# Substitutions in a minibinder against medium-chain acyl-CoA ligase

A methionine on a helix is the landmark of this site on the target, an amniote medium-chain acyl-CoA ligase. Aromatic side chains from a 64-residue minibinder gather around it. No experiment stands behind the structures or binding outcomes described here; all are computed predictions.

Target sequence: MADVPSIWWTSHASLLSFPCAHGQAGERPANPALWWVNGKGDEVKWSFEELGSLSRKAANVLTDPCGLKRGDRVAVILPHIPDWWLVNVACMRTGLVFMPGTTQLRAKDILYRLQASKAKCIVASEEVVPAVESIISECPDLKSKLLVSPHSQSGWLSFQELFQ

Starting binder: QKSEALKLAKAIAQLYKELIEYSDFDDEDGKFEMIFIFRDDDDGKIKTLIIKFEGKNVRIELKR

The two are predicted to dock like this:
Amino acid sequence: MADVPSIWWTSHASLLSFPCAHGQAGERPANPALWWVNGKGDEVKWSFEELGSLSRKAANVLTDPCGLKRGDRVAVILPHIPDWWLVNVACMRTGLVFMPGTTQLRAKDILYRLQASKAKCIVASEEVVPAVESIISECPDLKSKLLVSPHSQSGWLSFQELFQ
Amino acid sequence: QKSEALKLAKAIAQLYKELIEYSDFDDEDGKFEMIFIFRDDDDGKIKTLIIKFEGKNVRIELKR
């Protein structure tokens, strides 16, 4: 359970490795853009080129099956896993407004965010789905629900399927 | 917490600056924004932090 302290290791698990001042960046192209680890031996390590191409695929999921257009708000309630970063950069690519929130948000907090922003899409991990479903009828502006999970949920688009 | 949101925003800003060197971002107007909604530890109230990217320029607005 606590092999990785939730906050400390999550920060390190989502650690972005930037080239430092451009001189070092240009001289050390092997530095990853994302180096994510968890306490269970899983690891993701992406170069800037890989993050660029993977985020383009994520951008296509947002603009095509999710139907989003520049300026639309996207509520993103995910842990800081690699897919969180893909969706973040996908919003950078497309001009979508990235609205992150912790997976610890309660249904009432999610409702406030969706209504106040008139978000068109929510991107959520599996554990967030019950809270979203309990308030979804109060969010008439929401066009799409995108699930980031190895499992499917009725009424939710599957990020992993669409990302292929 | 506000300080964690700003730290994350700084990391994202740096990532954005590096990515425009390595990718084919659509920069016709080069703009996007992020919105952080958080409960301020000091007064328990909900605050909104808006971070606007305009090419390599970043502006940060805190709304109450």

That methionine, target Met92, meets binder Tyr16, Phe25 and Phe32. The binder's first helix lies across target Phe48, Leu51, Trp84 and Trp85, its acidic loop faces target arginines, and its first strand pairs with the backbone of target Phe98.

Every substitution is in the binder. Each variant is built from and compared with the incumbent, the best design so far.

## p.Leu15Ile, p.Glu18Asn and p.Leu19Phe

Problem: Should this combination be avoided?

Solution: Yes, predicted binding drops sharply. In the incumbent, binder Leu15 and Leu19 cover a hydrophobic patch that includes target Leu51, Trp85 and Val89, while binder Glu18 rests on target Phe48. The variant cannot be placed reliably on the target. Altered branching and a bulky ring may spoil the helix's fit, but no single substitution can be blamed.

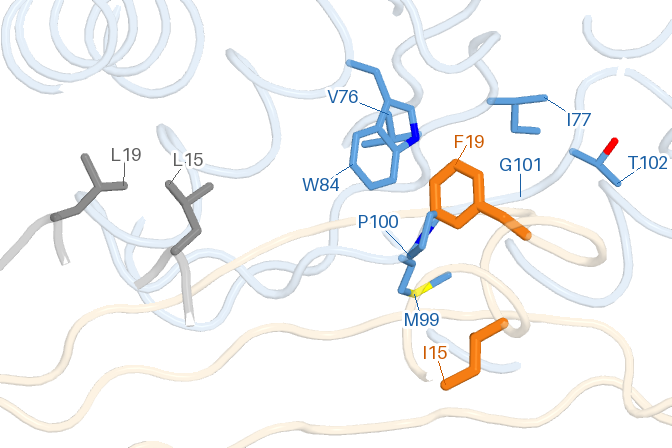
p.Leu15Ile and p.Leu19Phe overlaid on the incumbent's pose, with old side chains gray, new ones orange and target residues, including Trp84 and Met99, blue. Dashes in these pictures mark polar contacts in a single prediction; only those that persist from model to model count as bonds in the text.

## p.Lys10Glu

Problem: Characterise the predicted effect of p.Lys10Glu on binding.

Solution: Neutral: modelled binding is about the same. Neither side chain at this first-helix position keeps a contact with the target, which may be why the charge reversal is tolerated. Elsewhere, binder Leu15 leaves target Leu16, and binder Asp24 loses its salt bridge to target Arg93. The starting design remains the incumbent.

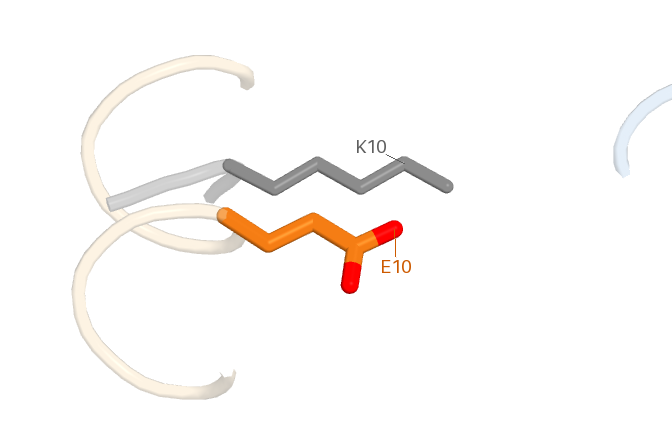
p.Lys10Glu, with no target residue near enough to draw.

## p.Asp24Glu

Problem: Does p.Asp24Glu leave predicted binding intact?

Solution: Yes, and it is predicted to improve it. In the binder's loop, either acid forms salt bridges with target Arg56 and Arg93. Glutamate's extra methylene may let the carboxylate meet these positive charges with less strain. Binder Leu15 loses touch with target Leu16, but the variant still becomes the incumbent, carrying Glu24 forward.

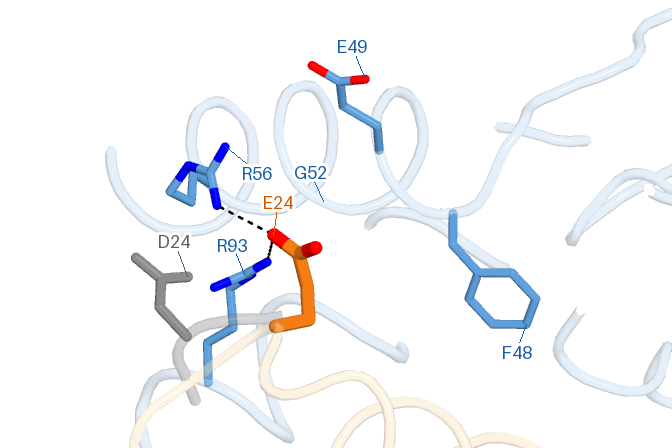
p.Asp24Glu near target Arg56 and Arg93, with the earlier binder overlaid on the variant's pose.

## p.Ala11Trp, p.Leu19Gly and p.Glu33Lys

Problem: What do these substitutions do to the binder's predicted affinity?

Solution: They lower computed affinity steeply. On the incumbent's helix, Ala11 grazes target Leu16, and Leu19 lies against target Phe48 and Val89. On its first strand, Glu33 rests on target Val97 and pairs with the backbone of target Phe98. No trustworthy arrangement emerges for the variant. Added bulk, a helix-loosening glycine and a reversed charge could each contribute.

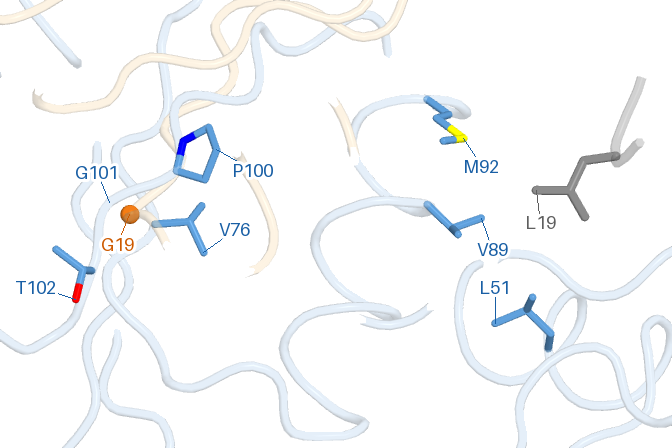
p.Leu19Gly overlaid on the incumbent's pose, near target Leu51, Val89 and Met92.

## p.Leu15Phe, p.Glu18Val and p.Glu33Gln

Problem: Should this set of substitutions be avoided?

Solution: Yes, binding is expected to fall a long way. Beforehand, binder Leu15 sits against target Leu51 and Trp85, binder Glu18 against target Cys20 and Phe48, and binder Glu33 along the target strand. The variant's placement is too uncertain to show new contacts. Phenylalanine may crowd a space suited to leucine, although its effect cannot be separated from the loss of the glutamates.

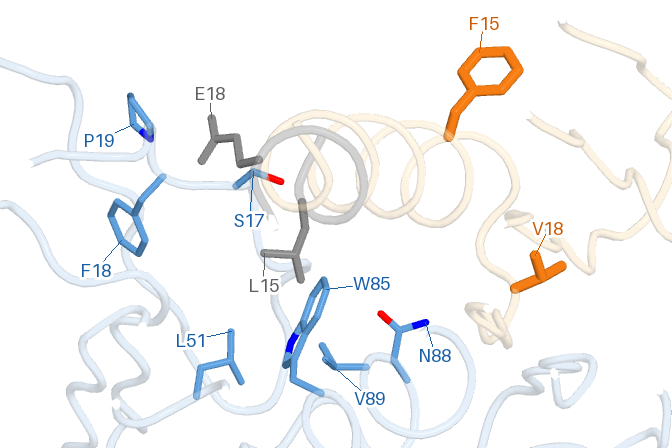
p.Leu15Phe and p.Glu18Val overlaid on the incumbent's pose, near target Leu51, Trp85 and Val89.

## p.Glu33Tyr

Problem: Characterise the predicted effect of p.Glu33Tyr on binding.

Solution: Strongly unfavourable: modelled binding suffers badly. Binder Glu33 leans on target Val97 and shares a backbone hydrogen bond with target Phe98, whereas the tyrosine variant yields no dependable complex. Tyrosine offers the same backbone groups, so its bulk or the missing negative charge probably upsets the pairing indirectly.

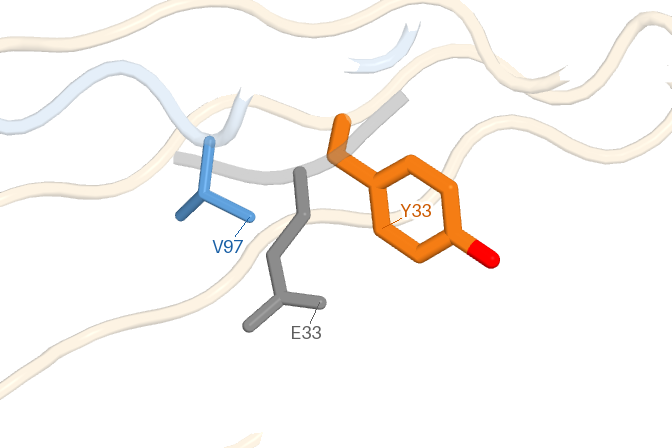
p.Glu33Tyr overlaid on the incumbent's pose, beside target Val97.

## p.Ile12Leu

Problem: Does p.Ile12Leu leave predicted binding intact?

Solution: No, it severely impairs predicted binding. Ile12, on the binder's first helix, nestles among target Trp84, Trp85 and Asn88. With leucine there, the binder's position becomes uncertain. The two side chains are hydrophobic isomers, which suggests that this patch is sensitive to where the chain branches.

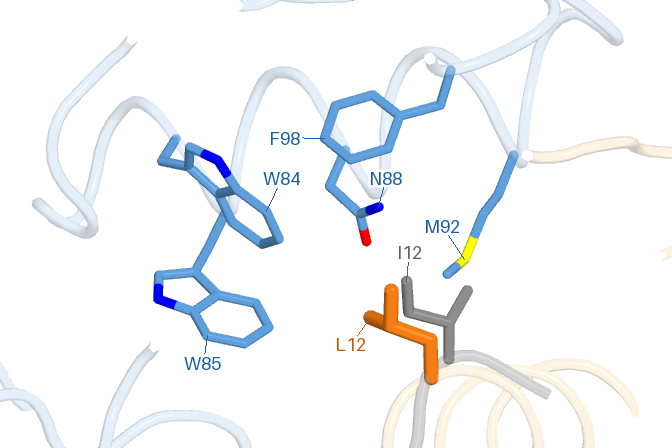
p.Ile12Leu among target Trp84, Trp85, Asn88, Met92 and Phe98.

## p.Glu24Ala, p.Phe25Gly and p.Ile46Val

Problem: What does this trio do to predicted affinity?

Solution: It lowers the modelled affinity. In the loop, binder Glu24 gives up its salt bridges to target Arg56 and Arg93, and binder Phe25 its packing against target Met92 and Arg93. Neither replacement holds a contact. On the binder's second strand, Val46 only brushes target Tyr112, where isoleucine made fuller contact, and the binder shifts. Shortening these side chains plausibly costs both charge pairing and buried surface.

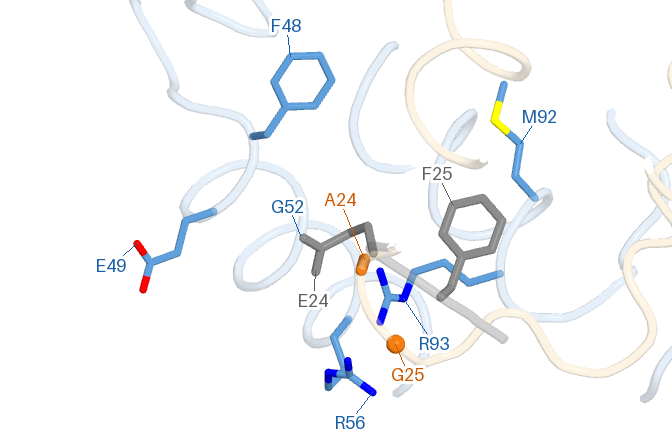
p.Glu24Ala and p.Phe25Gly near target Arg56, Met92 and Arg93.

## p.Phe25Arg

Problem: Should p.Phe25Arg be avoided?

Solution: Yes, computed binding drops greatly. The ring of binder Phe25 covers target Met92 and Arg93, while arginine merely skims the latter. Binder Glu24 also loses its salt bridge to target Arg93. The likely cause is the removal of a hydrophobic ring, compounded by placing one positive charge beside another.

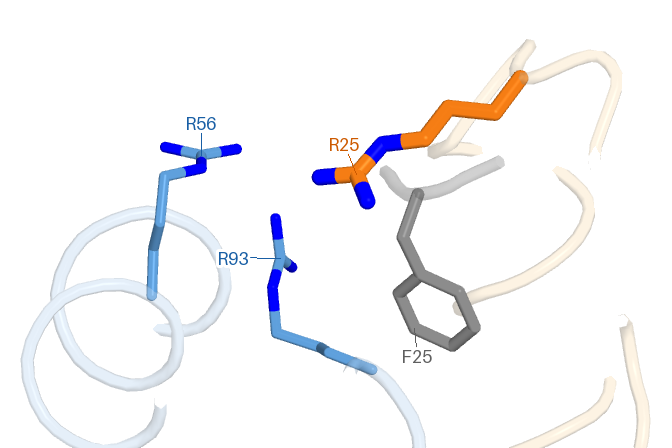
p.Phe25Arg near target Arg56 and Arg93, with the incumbent overlaid on the variant's pose.

## p.Tyr16Lys, p.Glu33Met and p.Ile35Val

Problem: Characterise the predicted effect of these substitutions together.

Solution: Very unfavourable: predicted binding suffers heavily. In the incumbent, helix residue Tyr16 meets target Met92. Binder Glu33 and Ile35 hydrogen-bond to the backbone of target Phe98, with the isoleucine spanning target Val97 and Met99. The variant has no credible docked position. Helix packing and strand packing may both be disturbed, in unknown proportions.

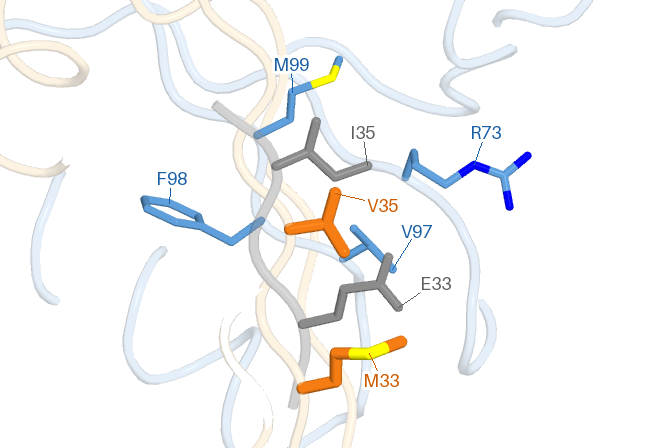
p.Ile35Val and p.Glu33Met overlaid on the incumbent's pose, beside target Val97, Phe98 and Met99.

## p.Tyr16His

Problem: Does p.Tyr16His leave predicted binding intact?

Solution: No, modelled binding is greatly impaired. Binder Tyr16 lies against target Met92, but with histidine the complex cannot be modelled with confidence. The smaller polar ring may lack the reach or nonpolar surface needed to cover the methionine.

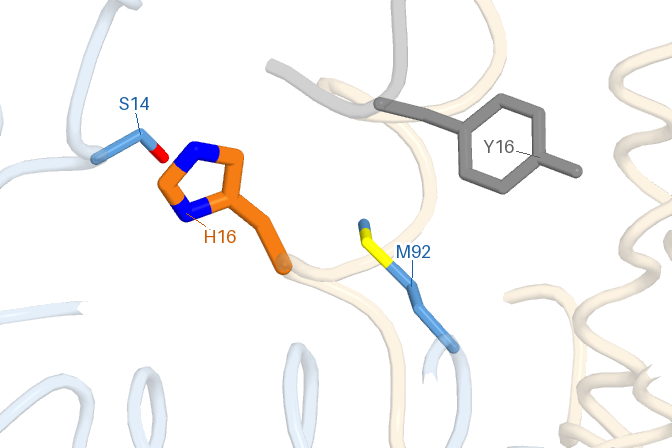
p.Tyr16His overlaid on the incumbent's pose, near target Ser14 and Met92.

## p.Tyr22Lys, p.Glu28Ala and p.Met34Thr

Problem: What does this combination do to predicted affinity?

Solution: It raises the expected affinity. On the binder's helix, Lys22 keeps tyrosine's contact with target Phe48, plausibly through its long aliphatic stem. Binder loop position 28 has no lasting contact before or after. On the binder's strand, Met34 presses on target Phe98, whereas Thr34 only grazes target Asn88, Phe98 and Pro100. The binder also shifts, and the contacts do not single out a cause for the gain. All three substitutions pass into the new incumbent.

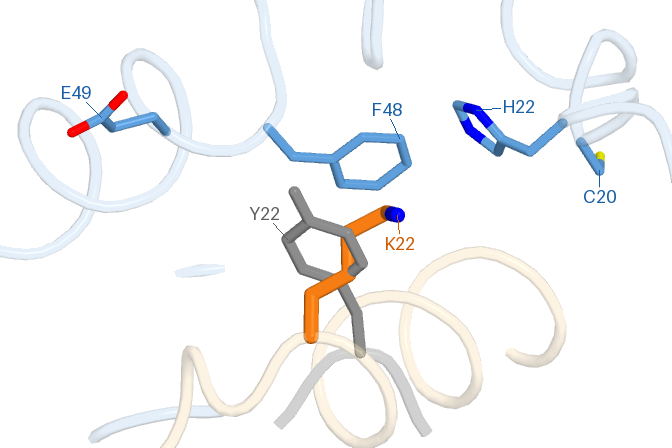
p.Tyr22Lys near target Cys20, His22, Phe48 and Glu49.

## p.Ala13Ile

Problem: Should p.Ala13Ile be avoided?

Solution: No, it boosts predicted binding. Neither residue at this first-helix position steadily touches the target, so the contacts do not explain the result. The larger hydrophobic side chain might firm up the binder's own fold. This variant becomes the incumbent.

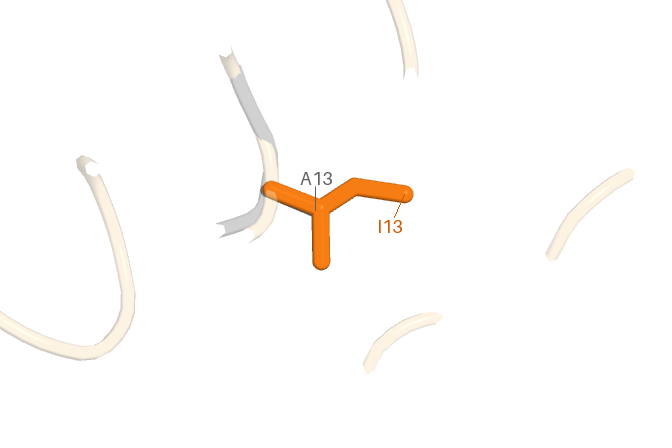
p.Ala13Ile, with no target residue within drawing range.

## p.Tyr16Arg, p.Thr34Met and p.Leu62Ile

Problem: Characterise the predicted effect of this set on binding.

Solution: Neutral: computed binding is essentially unaltered. Binder Arg16 retains tyrosine's contact with target Met92, suggesting that a long side chain can stand in for the ring in this setting. Binder Met34 restores fuller packing on target Phe98, and binder Leu19 gains contact with target Phe48. Position 62, on the binder's third strand, has no steady target contact either way. Opposing effects could be cancelling, and the incumbent stays.

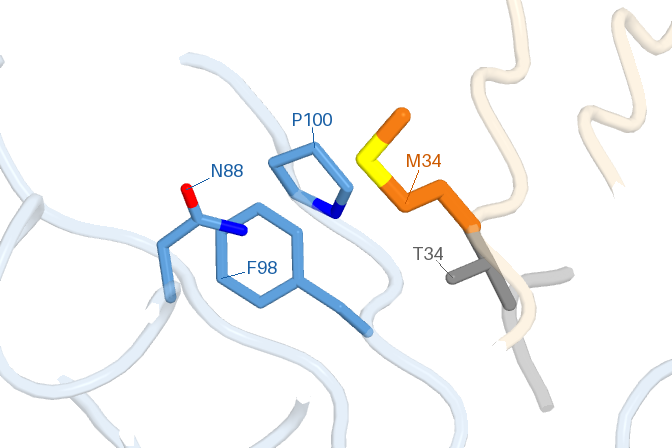
p.Thr34Met near target Asn88, Phe98 and Pro100.

## p.Glu21Asp

Problem: Does p.Glu21Asp leave predicted binding intact?

Solution: Yes, modelled binding is essentially untouched. This helix position keeps its charge, and neither acid engages the target consistently. The binder shifts and its Leu19 picks up target Phe48, but the substitution is not carried forward.

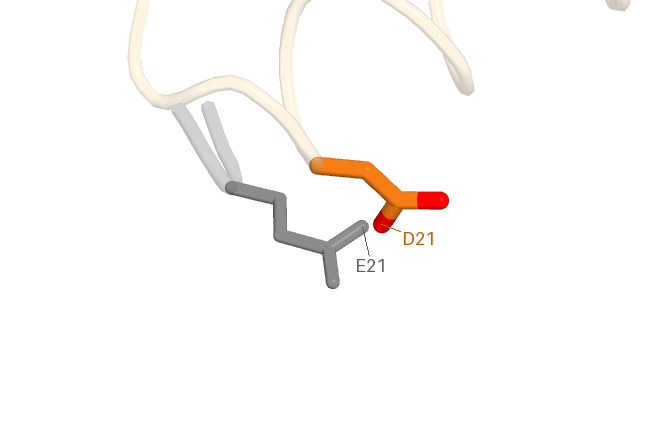
p.Glu21Asp, with no target residue close enough to show.

## p.Glu18Tyr, p.Lys31Asp and p.Ile37Val

Problem: What do these substitutions do to predicted affinity?

Solution: They are predicted to lower it. On the binder's first strand, Lys31 has a backbone hydrogen bond with target Arg70, while Asp31 only brushes target Arg70 and Gly95. Binder Val37 preserves isoleucine's packing and backbone hydrogen bond with target Arg113. On the helix, binder Tyr18 keeps glutamate's contact with target Phe48, and binder Gln14 newly meets target Ile7. The lost hydrogen bond is a plausible cause, though it is never tested alone. The incumbent stands.

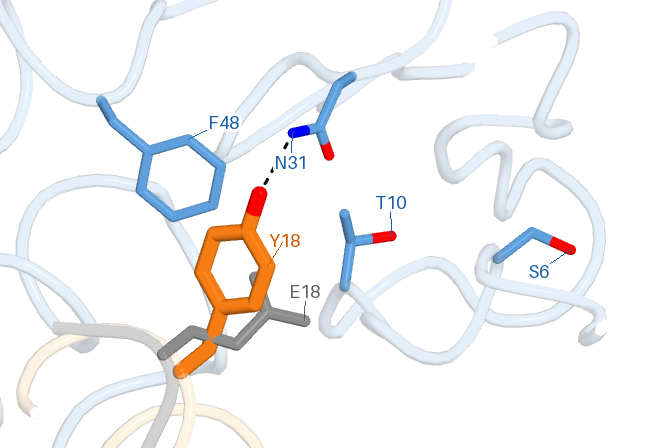
p.Glu18Tyr near target Ser6, Thr10, Asn31 and Phe48.

## The best design and what the target wants

The best design carries p.Ala13Ile, p.Tyr22Lys, p.Asp24Glu, p.Glu28Ala and p.Met34Thr. It is predicted to bind far better than the start, with a confidently modelled interface.

Final binder: QKSEALKLAKAIIQLYKELIEKSEFDDADGKFETIFIFRDDDDGKIKTLIIKFEGKNVRIELKR

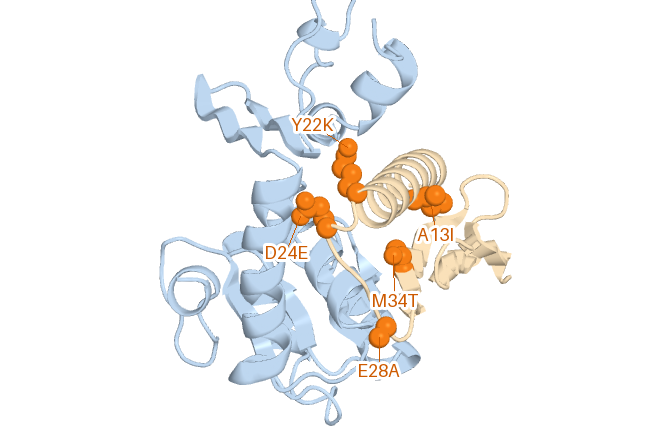
The whole final complex, with the target pale blue, the binder pale orange and side chains that differ from the start as orange spheres.

The predictions favour a binder helix with a closely fitted hydrophobic face: Leu8, Ile12, Leu15 and Leu19 over the patch around target Trp84, Trp85 and Val89. They also favour keeping target Met92 covered by binder Tyr16, Phe25 and Phe32, although arginine at position 16 is tolerated in one combination. Isoleucine is preferred to alanine at binder position 13, despite making no steady target contact.

In the binder's loop, the models favour acids facing the target's arginines. Glutamate is preferred to aspartate at position 24, though in the final complex its link to target Arg93 is a backbone hydrogen bond, and the salt bridges run from binder Asp27 and Asp29 to target Arg70. Along the strand, binder Glu33 and Ile35 pair with target Phe98, flanked by backbone hydrogen bonds from binder Lys31 to target Arg70 and from binder Ile37 to target Arg113.

The predictions argue against leucine at binder position 12, histidine at 16, arginine at 25 and tyrosine at 33, each tested alone. On the weaker evidence of combined substitutions, they also discourage replacing binder Leu15 or Leu19, or trimming the loop side chains at positions 24 and 25.